# Fitting a minibinder to a MarR family regulator

The surface covered by this binder had two parts: a group of helices bearing many hydrophobic side chains, and an exposed strand near the target's C-terminus. The target was a MarR family transcriptional regulator from an unclassified Limnohabitans, possibly one domain of the full protein.

Target sequence: MIADQHKIMARLVELSHWEWANLPLLKTVVGRHVYFSIVHDAIFHASGPTDRSLKQVLNHPEYTDRAVRMKLREMEDEGLITRVYNEKDKRARQIVPTAKLLDLMAKHAENTQKMLEKDFIILERQS

Starting binder, 84 residues: MSEEELFELRLISPSGLLEIKSSAKPFVDDDGDEKVEITIVIEDKDGDTYRKTLVVPGPDPDEIRKLMIILAASMLREVLARLA

Predicted structure:
């Protein structure tokens, strides 16, 4: 039981090393926050993310708005995200992941699964 | 309204004492938009549960599966850090 938890934690450390080497965005806690916020809100919006998505990314007690906006600008400069205007509300800006970011997420998911499969039994049921 | 799951993903630790259950259920919201509710539950040896639920657009199961894997690992890190 305790050994089970320690084995799993060691595997998660290994995953973190892979993430650090292959996904530089995740090297910082601000980058990790922005990445997971964008993954949650942006990728699966049928109409794209809204200003509310940007507001959610900025609303974190441990990070200044300036630090988050700088990371978003860095991601935009690296071609990981774009910003688009909502035609009905030109003040609303949406953060949209690019194909480059989606490819990074696919690699992230693939390697996460490969790491977890080393210790966990994975059962999948589809309809 | 459909309550049938698109799929379920279970991760069971080697001892069987830690389990992560993830499911994706499609539904249509009040505005008529197709959505998927993702639920991730981690249950530890003492029966304590840790739950995260989120709603995402669209029924693309391959993208949802990828998100579920990434989120499950992230959630697992948080849970194990609290148990340490």
């Amino acid at each position: 039981m305790i050994a089970d938890q320690h084995k799993i934690m060691a595997r998660l450390v290994e995953l973190s090393h892979w993430e650090w080497a292959n996904l530089p965005l995740l090297k910082t806690v601000v980058g990790r926050h922005v990445y997971f916020s964008i993954v949650h809100d942006a990728i699966f919006h049928a109409s794209g993310p809204t200003d509310r998505s940007l507001k959610q990314v900025l609303n974190h007690p441990e990070y200044t708005d300036r630090a988050v906006r700088m990371k978003l600008r860095e991601m935009e400069d690296e071609g990981l995200i774009t910003r688009v205007y909502n035609e009905k509300d030109k003040r609303a800006r949406q953060i949209v992941p690019t194909a480059k970011l989606l490819d990074l997420m696919a690699k992230h998911a693939e390697n996460t699964q490969k790491m977890l499969e080393k210790d966990f039994i994975i059962l999948e049921r589809q309809s | 309204m459909s309550e049938e799951e698109l799929f379920e993903l279970r991760l069971i630790s080697p001892s069987g004492l830690l389990e992560i259950k993830s499911s994706a259920k499609p539904f249509v919201d009040d505005d008529g938009d197709e959505k998927v509710e993702i639920t991730i539950v981690i249950e530890d040896k003492d029966g304590d549960t840790y739950r995260k639920t989120l709603v995402v657009p669209g029924p693309d199961p391959d993208e949802i599966r990828k998100l579920m894997i990434i989120l499950a690992a992230s959630m697992l890190r948080e849970v194990l850090a609290r148990l340490a």

The binder's first strand paired with target Ile121 to Ser127, while its helix lay across the target's helices. Every structure and every change in binding described here came from prediction, with nothing measured. Each candidate was built on the best design so far and compared with it. Edits always refer to the binder, and target residues are labelled as such.

## Candidate 1

Glu4Lys + Ile69Val + Ser74Met + Leu76Ala greatly reduced predicted binding, and the model could not place the binder with confidence. In the binder's helix, Ile69 had rested against target Thr112 and Gln113, and Leu76 against target Ile8, Leu12 and Phe120. Shrinking both may have left hollows in the interface, although the other two edits could have contributed.

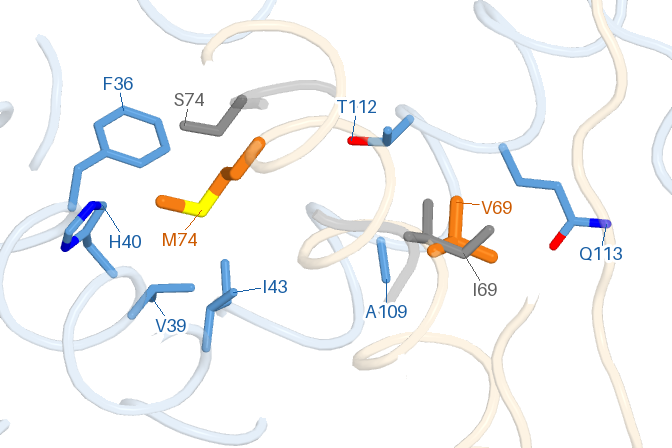
Ile69Val and Ser74Met near target Phe36, Thr112 and Gln113, with old side chains gray, new ones orange and target residues blue. Each close-up shows one of several predicted models, with close polar atoms joined by dashes; some don't hold up in repeat predictions, and the text doesn't count them.

## Candidate 2

With Leu6Val + Leu11Ala, the binder was much less likely to bind, by the model. Both sites lay in the first strand. Val6 still hydrogen-bonded to target Ser127, but Ala11 reached only target Phe120, whereas leucine had also met Leu116 and Ile122 there. Stripping this hydrophobic cluster of its partner was the likelier cause.

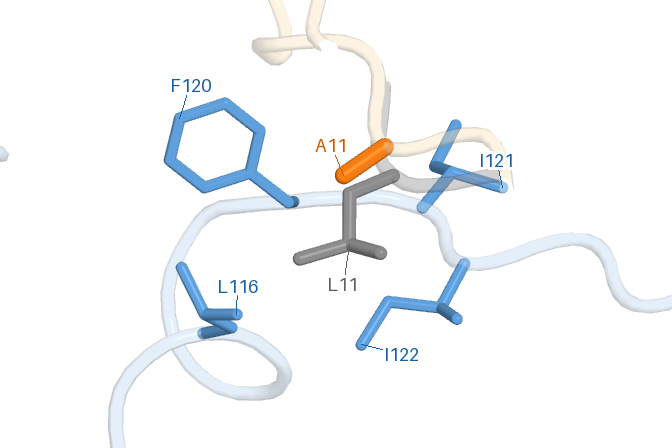
Leu11Ala beside target Leu116, Phe120 and Ile122.

## Candidate 3

Glu5Val + Leu9Lys sharply reduced predicted binding. Valine removed a loop's salt bridge to target Arg125. In the first strand, Lys9 only grazed target Glu124, against which leucine had nestled. Binder Arg65 also lost its bonds to target Gln113 and Glu124, perhaps because the new positive charge disturbed it.

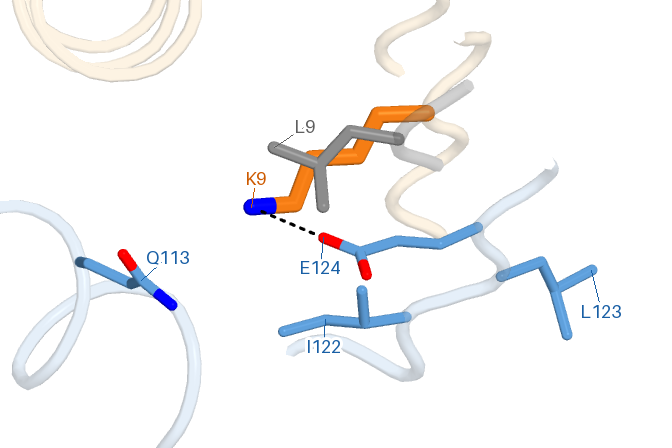
Leu9Lys near target Gln113, Ile122, Leu123 and Glu124.

## Candidate 4

Arg65Leu + Leu67Met left predicted binding greatly reduced, with no reliable arrangement of the two chains. From the helix, Arg65 had formed a hydrogen bond to target Gln113 and a salt bridge to target Glu124, neither of which a leucine side chain can supply. Leu67 had leaned on target Phe44, so its replacement may also have mattered.

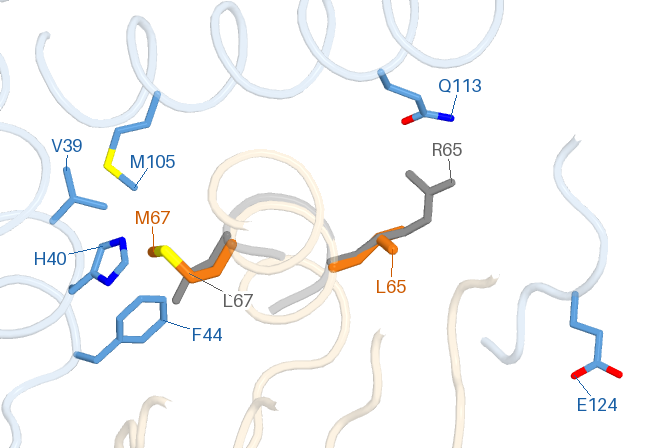
Arg65Leu and Leu67Met with target Phe44, Gln113 and Glu124.

## Candidate 5

Ile20Ser + Leu83Ile left predicted binding essentially unchanged. Ile20, in the second strand, had only brushed target Phe120, and serine made no lasting contact. At the helix end, either side chain just skimmed target Gln5. Such peripheral sites apparently contributed little, and the starting design was retained.

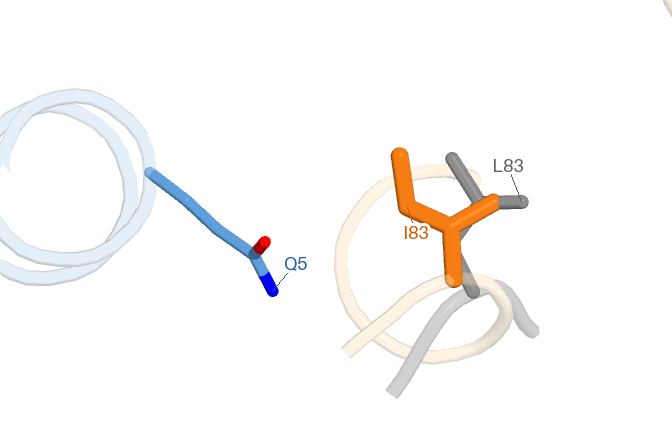
Leu83Ile beside target Gln5.

## Candidate 6

Leu17Met + Leu54Ile + Ile70Val + Arg77Met made binding far less likely, by the model. In the helix, Val70 kept target Phe36 and Ala109 but lost His108. Met77 still met target Leu12, yet lacked arginine's hydrogen bond to target Ser16 and salt bridge to Glu19. Loop residue 17 also let go of target Met1. Closer contact between Ile54 and target His40 evidently did not compensate.

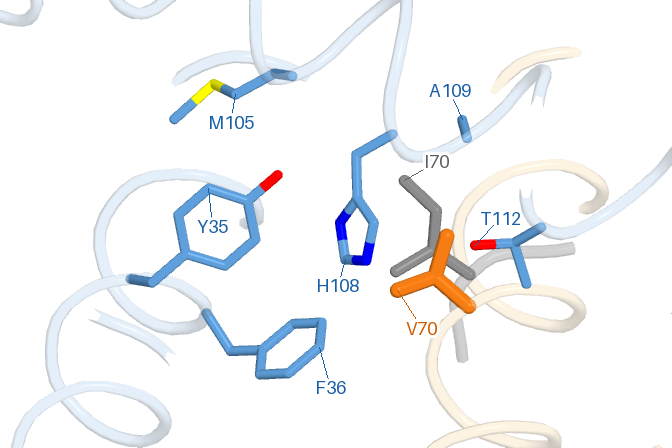
Ile70Val among target Phe36, His108 and Ala109.

## Candidate 7

For Arg10Tyr + Lys45Tyr + Leu71Val + Leu76Trp, predicted binding fell steeply and the binder's position became uncertain. Tryptophan may have been too bulky for the space Leu76 filled among target Ile8, Leu12 and Phe120. With the earlier alanine, this suggested a need for a medium-sized side chain, though neither edit was tested alone. Arg10 had paired with target Leu123 through its backbone, and Lys45 had touched target Met1.

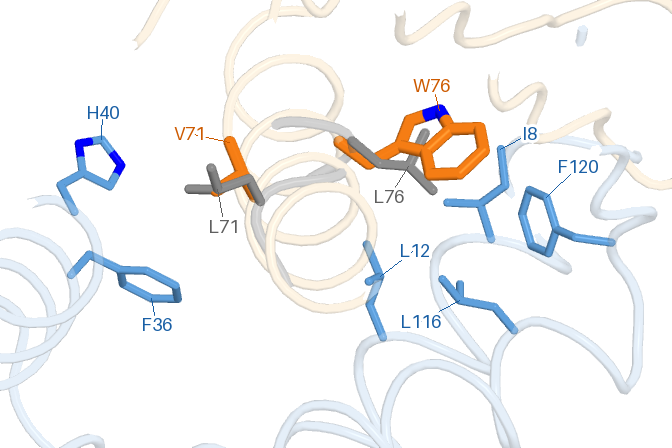
Leu76Trp and Leu71Val near target Ile8, Leu12, Phe36 and Phe120.

## Candidate 8

Ile12Val + Leu67Phe + Ile69Leu + Ala73Tyr greatly reduced predicted binding, leaving no trustworthy model of the complex. Ala73, in the helix, had lightly touched target Leu12, Leu15, Thr112 and Leu116. Light contact with so many neighbours can mean an enclosed space, which tyrosine may have overfilled. Reshaping the side chains against target Phe44 and Gln113 could have added strain.

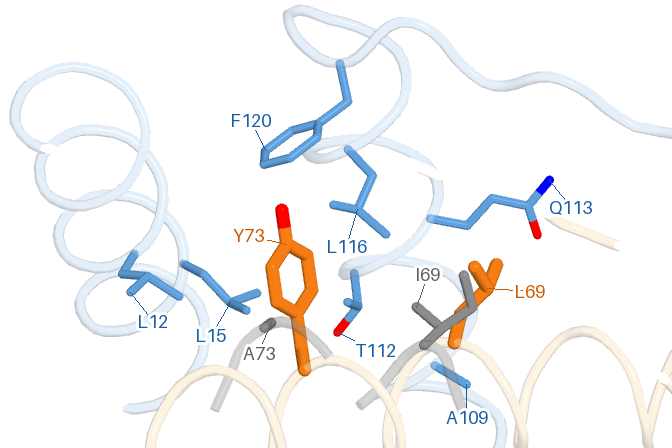
Ala73Tyr and Ile69Leu facing target Leu12, Leu15, Thr112, Gln113 and Leu116.

## Candidate 9

Phe7Leu + Pro14Lys plainly improved predicted binding. Leu7, in the first strand, kept contact with target Gln126 and added Glu124. In the following loop, Pro14 had simply rested against target Asp119. Lys14 formed a backbone-to-backbone hydrogen bond with that residue and also bonded to the backbone of target Lys118.

Proline has no backbone NH to donate, so replacing it may have extended the strand pairing, although Leu7 could share the credit. Binder Arg77 lost its bond to target Ser16, which thus seemed dispensable. Both edits were carried forward into the best design so far.

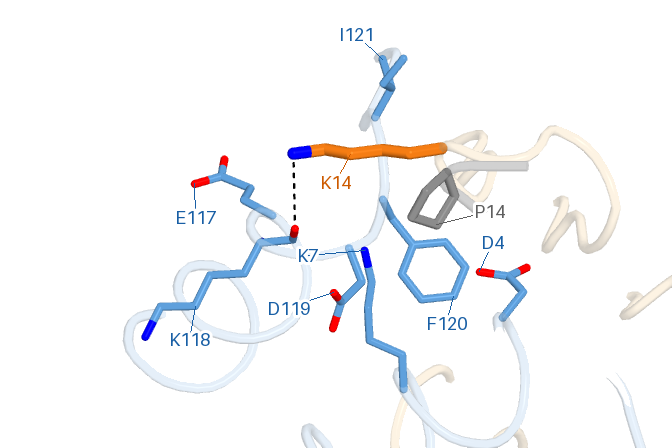
Pro14Lys beside target Lys118, Asp119 and Phe120.

## Candidate 10

Lys14Ser + Leu71Val was about equally likely to bind, by the model. Ser14 lost the bond to target Lys118 but kept the backbone bond to target Asp119, suggesting that the backbone mattered more here than lysine's charge. In the helix, Val71 gave up target His40 and only brushed target Phe36, at no evident cost. Neither edit was kept.

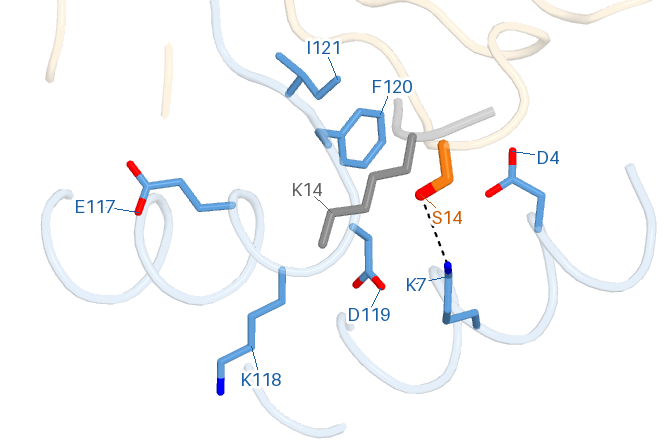
Lys14Ser beside target Lys118 and Asp119.

## Candidate 11

Glu8Asp + Ser13Trp + Leu54Glu + Lys66Arg strongly reduced predicted binding. Asp8 preserved the bonds to target Arg125, and Arg66 still lay against target Ala106 and Ala109. Trp13, ending the first strand, added target Asp4 and Ile8 to serine's contact with Phe120, while Glu54 grazed target His40. These contacts did not explain the loss. Crowding by tryptophan, or a charge replacing leucine in the binder's sheet, were possibilities.

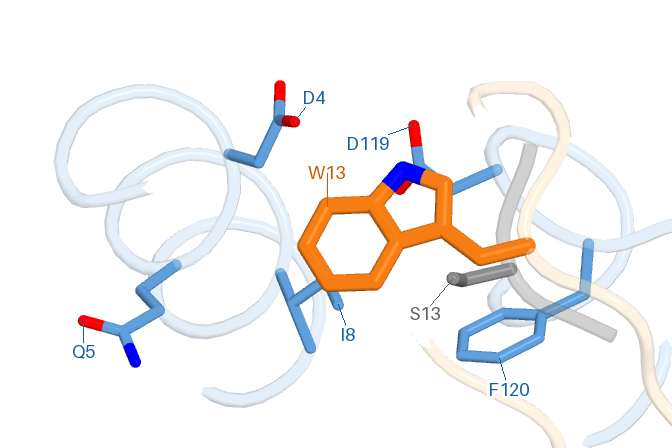
Ser13Trp near target Asp4, Ile8 and Phe120.

## Candidate 12

After Glu63Ala + Leu80Ile, predicted binding was about the same. In the helix, Ala63 settled against target Ile43 and Phe44, where glutamate had made no consistent contact. Ile80 retained leucine's partners, target Gln5, Ile8 and Met9, as suited a hydrophobe of equal size. Contacts lost elsewhere along the helix may have offset any gain, and the edits were dropped.

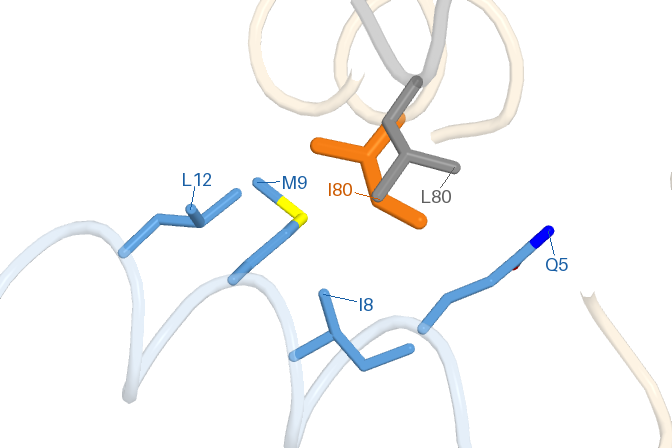
Leu80Ile against target Gln5, Ile8 and Met9.

## Candidate 13

Ile12Gln + Ser15Glu + Leu67Met + Ile69Gln made the binder much less likely to bind, by the model, and its placement was doubtful. Gln69 introduced a polar amide where isoleucine had fitted against target Ala109, Thr112 and Gln113. Glu15 replaced a loop serine hydrogen-bonded to target Asp4, inviting repulsion between two acids. Either could have hurt, as could altering Ile12 at the strand pairing or Leu67 beside target Val39.

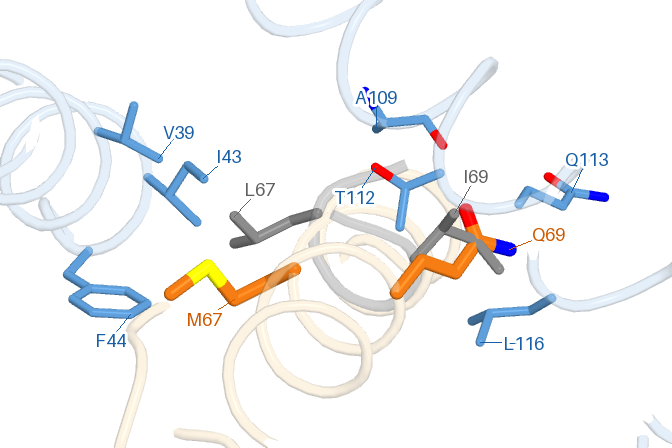
Ile69Gln and Leu67Met near target Val39, Ala109, Thr112 and Gln113.

## Candidate 14

Lys45Asp + Leu80Met produced no clear change in predicted binding. Loop residue 45 traded target Ile2 for Met1, and reversing its charge seemed tolerated. Flexible Met80 kept target Gln5, Ile8 and Met9 and also reached Leu12, without apparent benefit. The best design so far stayed as it was.

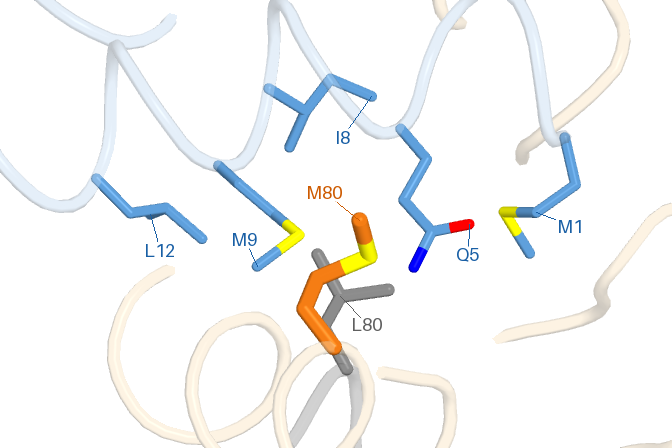
Leu80Met among target Gln5, Ile8, Met9 and Leu12.

## Candidate 15

Ile12Leu + Arg65Gly + Ala73Ile + Leu80Val greatly reduced predicted binding, and no dependable binding mode emerged. Glycine removed Arg65's links to target Gln113 and Glu124 and tends to destabilize helices. Ile73 added bulk beside target Leu12 and Leu116, while Val80 shortened the side chain facing target Ile8 and Met9. Any of these, or the strand edit, might have been responsible.

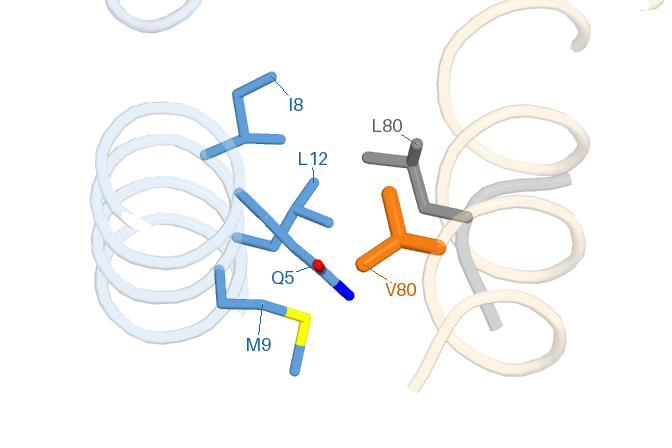
Leu80Val facing target Gln5, Ile8 and Met9.

## Candidate 16

Leu6Ile + Ser15Gly + Pro57Ala + Ser74Arg made the binder clearly more likely to bind, by the model. Ile6 formed a backbone hydrogen bond with target Ser127, which leucine had only grazed in the best design so far. Isoleucine's preference for strands may have steadied this end of the pairing. Gly15 gave up the bond to target Asp4, and residue 57, in the fourth strand, shifted from target Ala46 to His45.

Arg74, like serine before it, lay against target Phe36. Elsewhere, binder Glu63 and Leu67 met target Phe44, and binder Arg77 regained target Ser16. No single edit could be credited, and all four were carried forward.

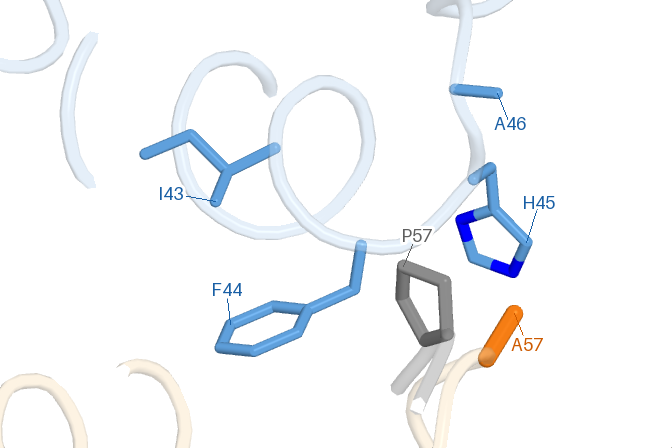
Pro57Ala beside target Phe44, His45 and Ala46.

## Candidate 17

Lys35Arg + Val56Ile left predicted binding effectively unchanged. Arg35, in the third strand, made only glancing contact with target His45, and Ile56, in the fourth, met target Phe44 just as valine had. These conservative swaps seemed to add little and were not kept.

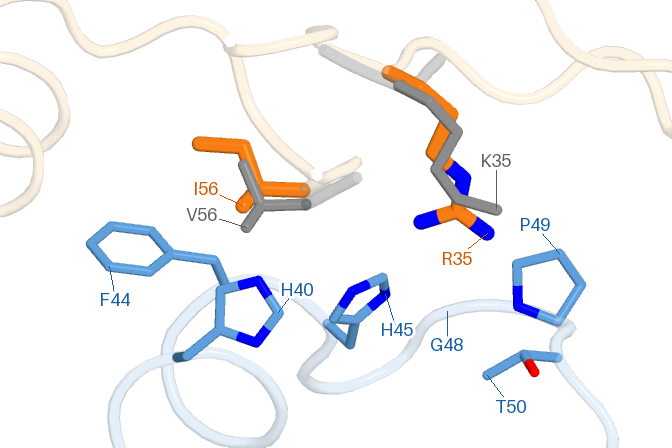
Val56Ile and Lys35Arg near target Phe44 and His45.

## What the target wants from a binder

The best design overall was candidate 16, carrying Leu6Ile + Phe7Leu + Pro14Lys + Ser15Gly + Pro57Ala + Ser74Arg. Its predicted binding was greatly improved over the start, and its interface was modelled with confidence.

Final binder: MSEEEILELRLISKGGLLEIKSSAKPFVDDDGDEKVEITIVIEDKDGDTYRKTLVVAGPDPDEIRKLMIILAARMLREVLARLA

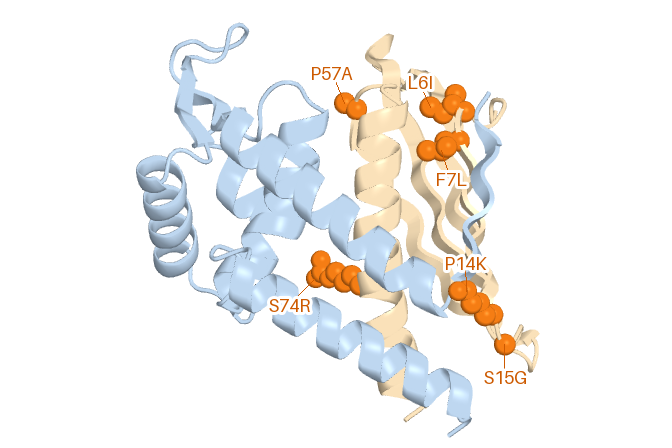
The whole final complex, with the target pale blue, the binder pale orange and side chains that differ from the start as orange spheres.

The predictions favored continuous strand pairing, from binder residue 6 at target Ser127, through residues 8, 10 and 12, to residue 14 at target Asp119. Lysine or serine served at 14, apparently by offering a backbone NH. Along that strand, they favored leucine at 9 and at 11, the latter filling the cluster of target Leu116, Phe120 and Ile122.

On the binder's helix, they favored Arg65 for target Gln113 and Glu124, Leu67 for target Phe44, and isoleucines at 69 and 70 for target Thr112 and Phe36, respectively. Small Ala73, medium-sized Leu76 and Arg77 covered the region around target Leu12 and Leu116. Position 80 accepted leucine, isoleucine or methionine.

Because edits came in groups, these preferences remained inferences. Taken together, the predictions argued against shrinking the hydrophobic side chains at 11, 69, 70 and 76, adding bulk at 13, 73 or 76, putting polar groups at 9 or 69, and removing Arg65.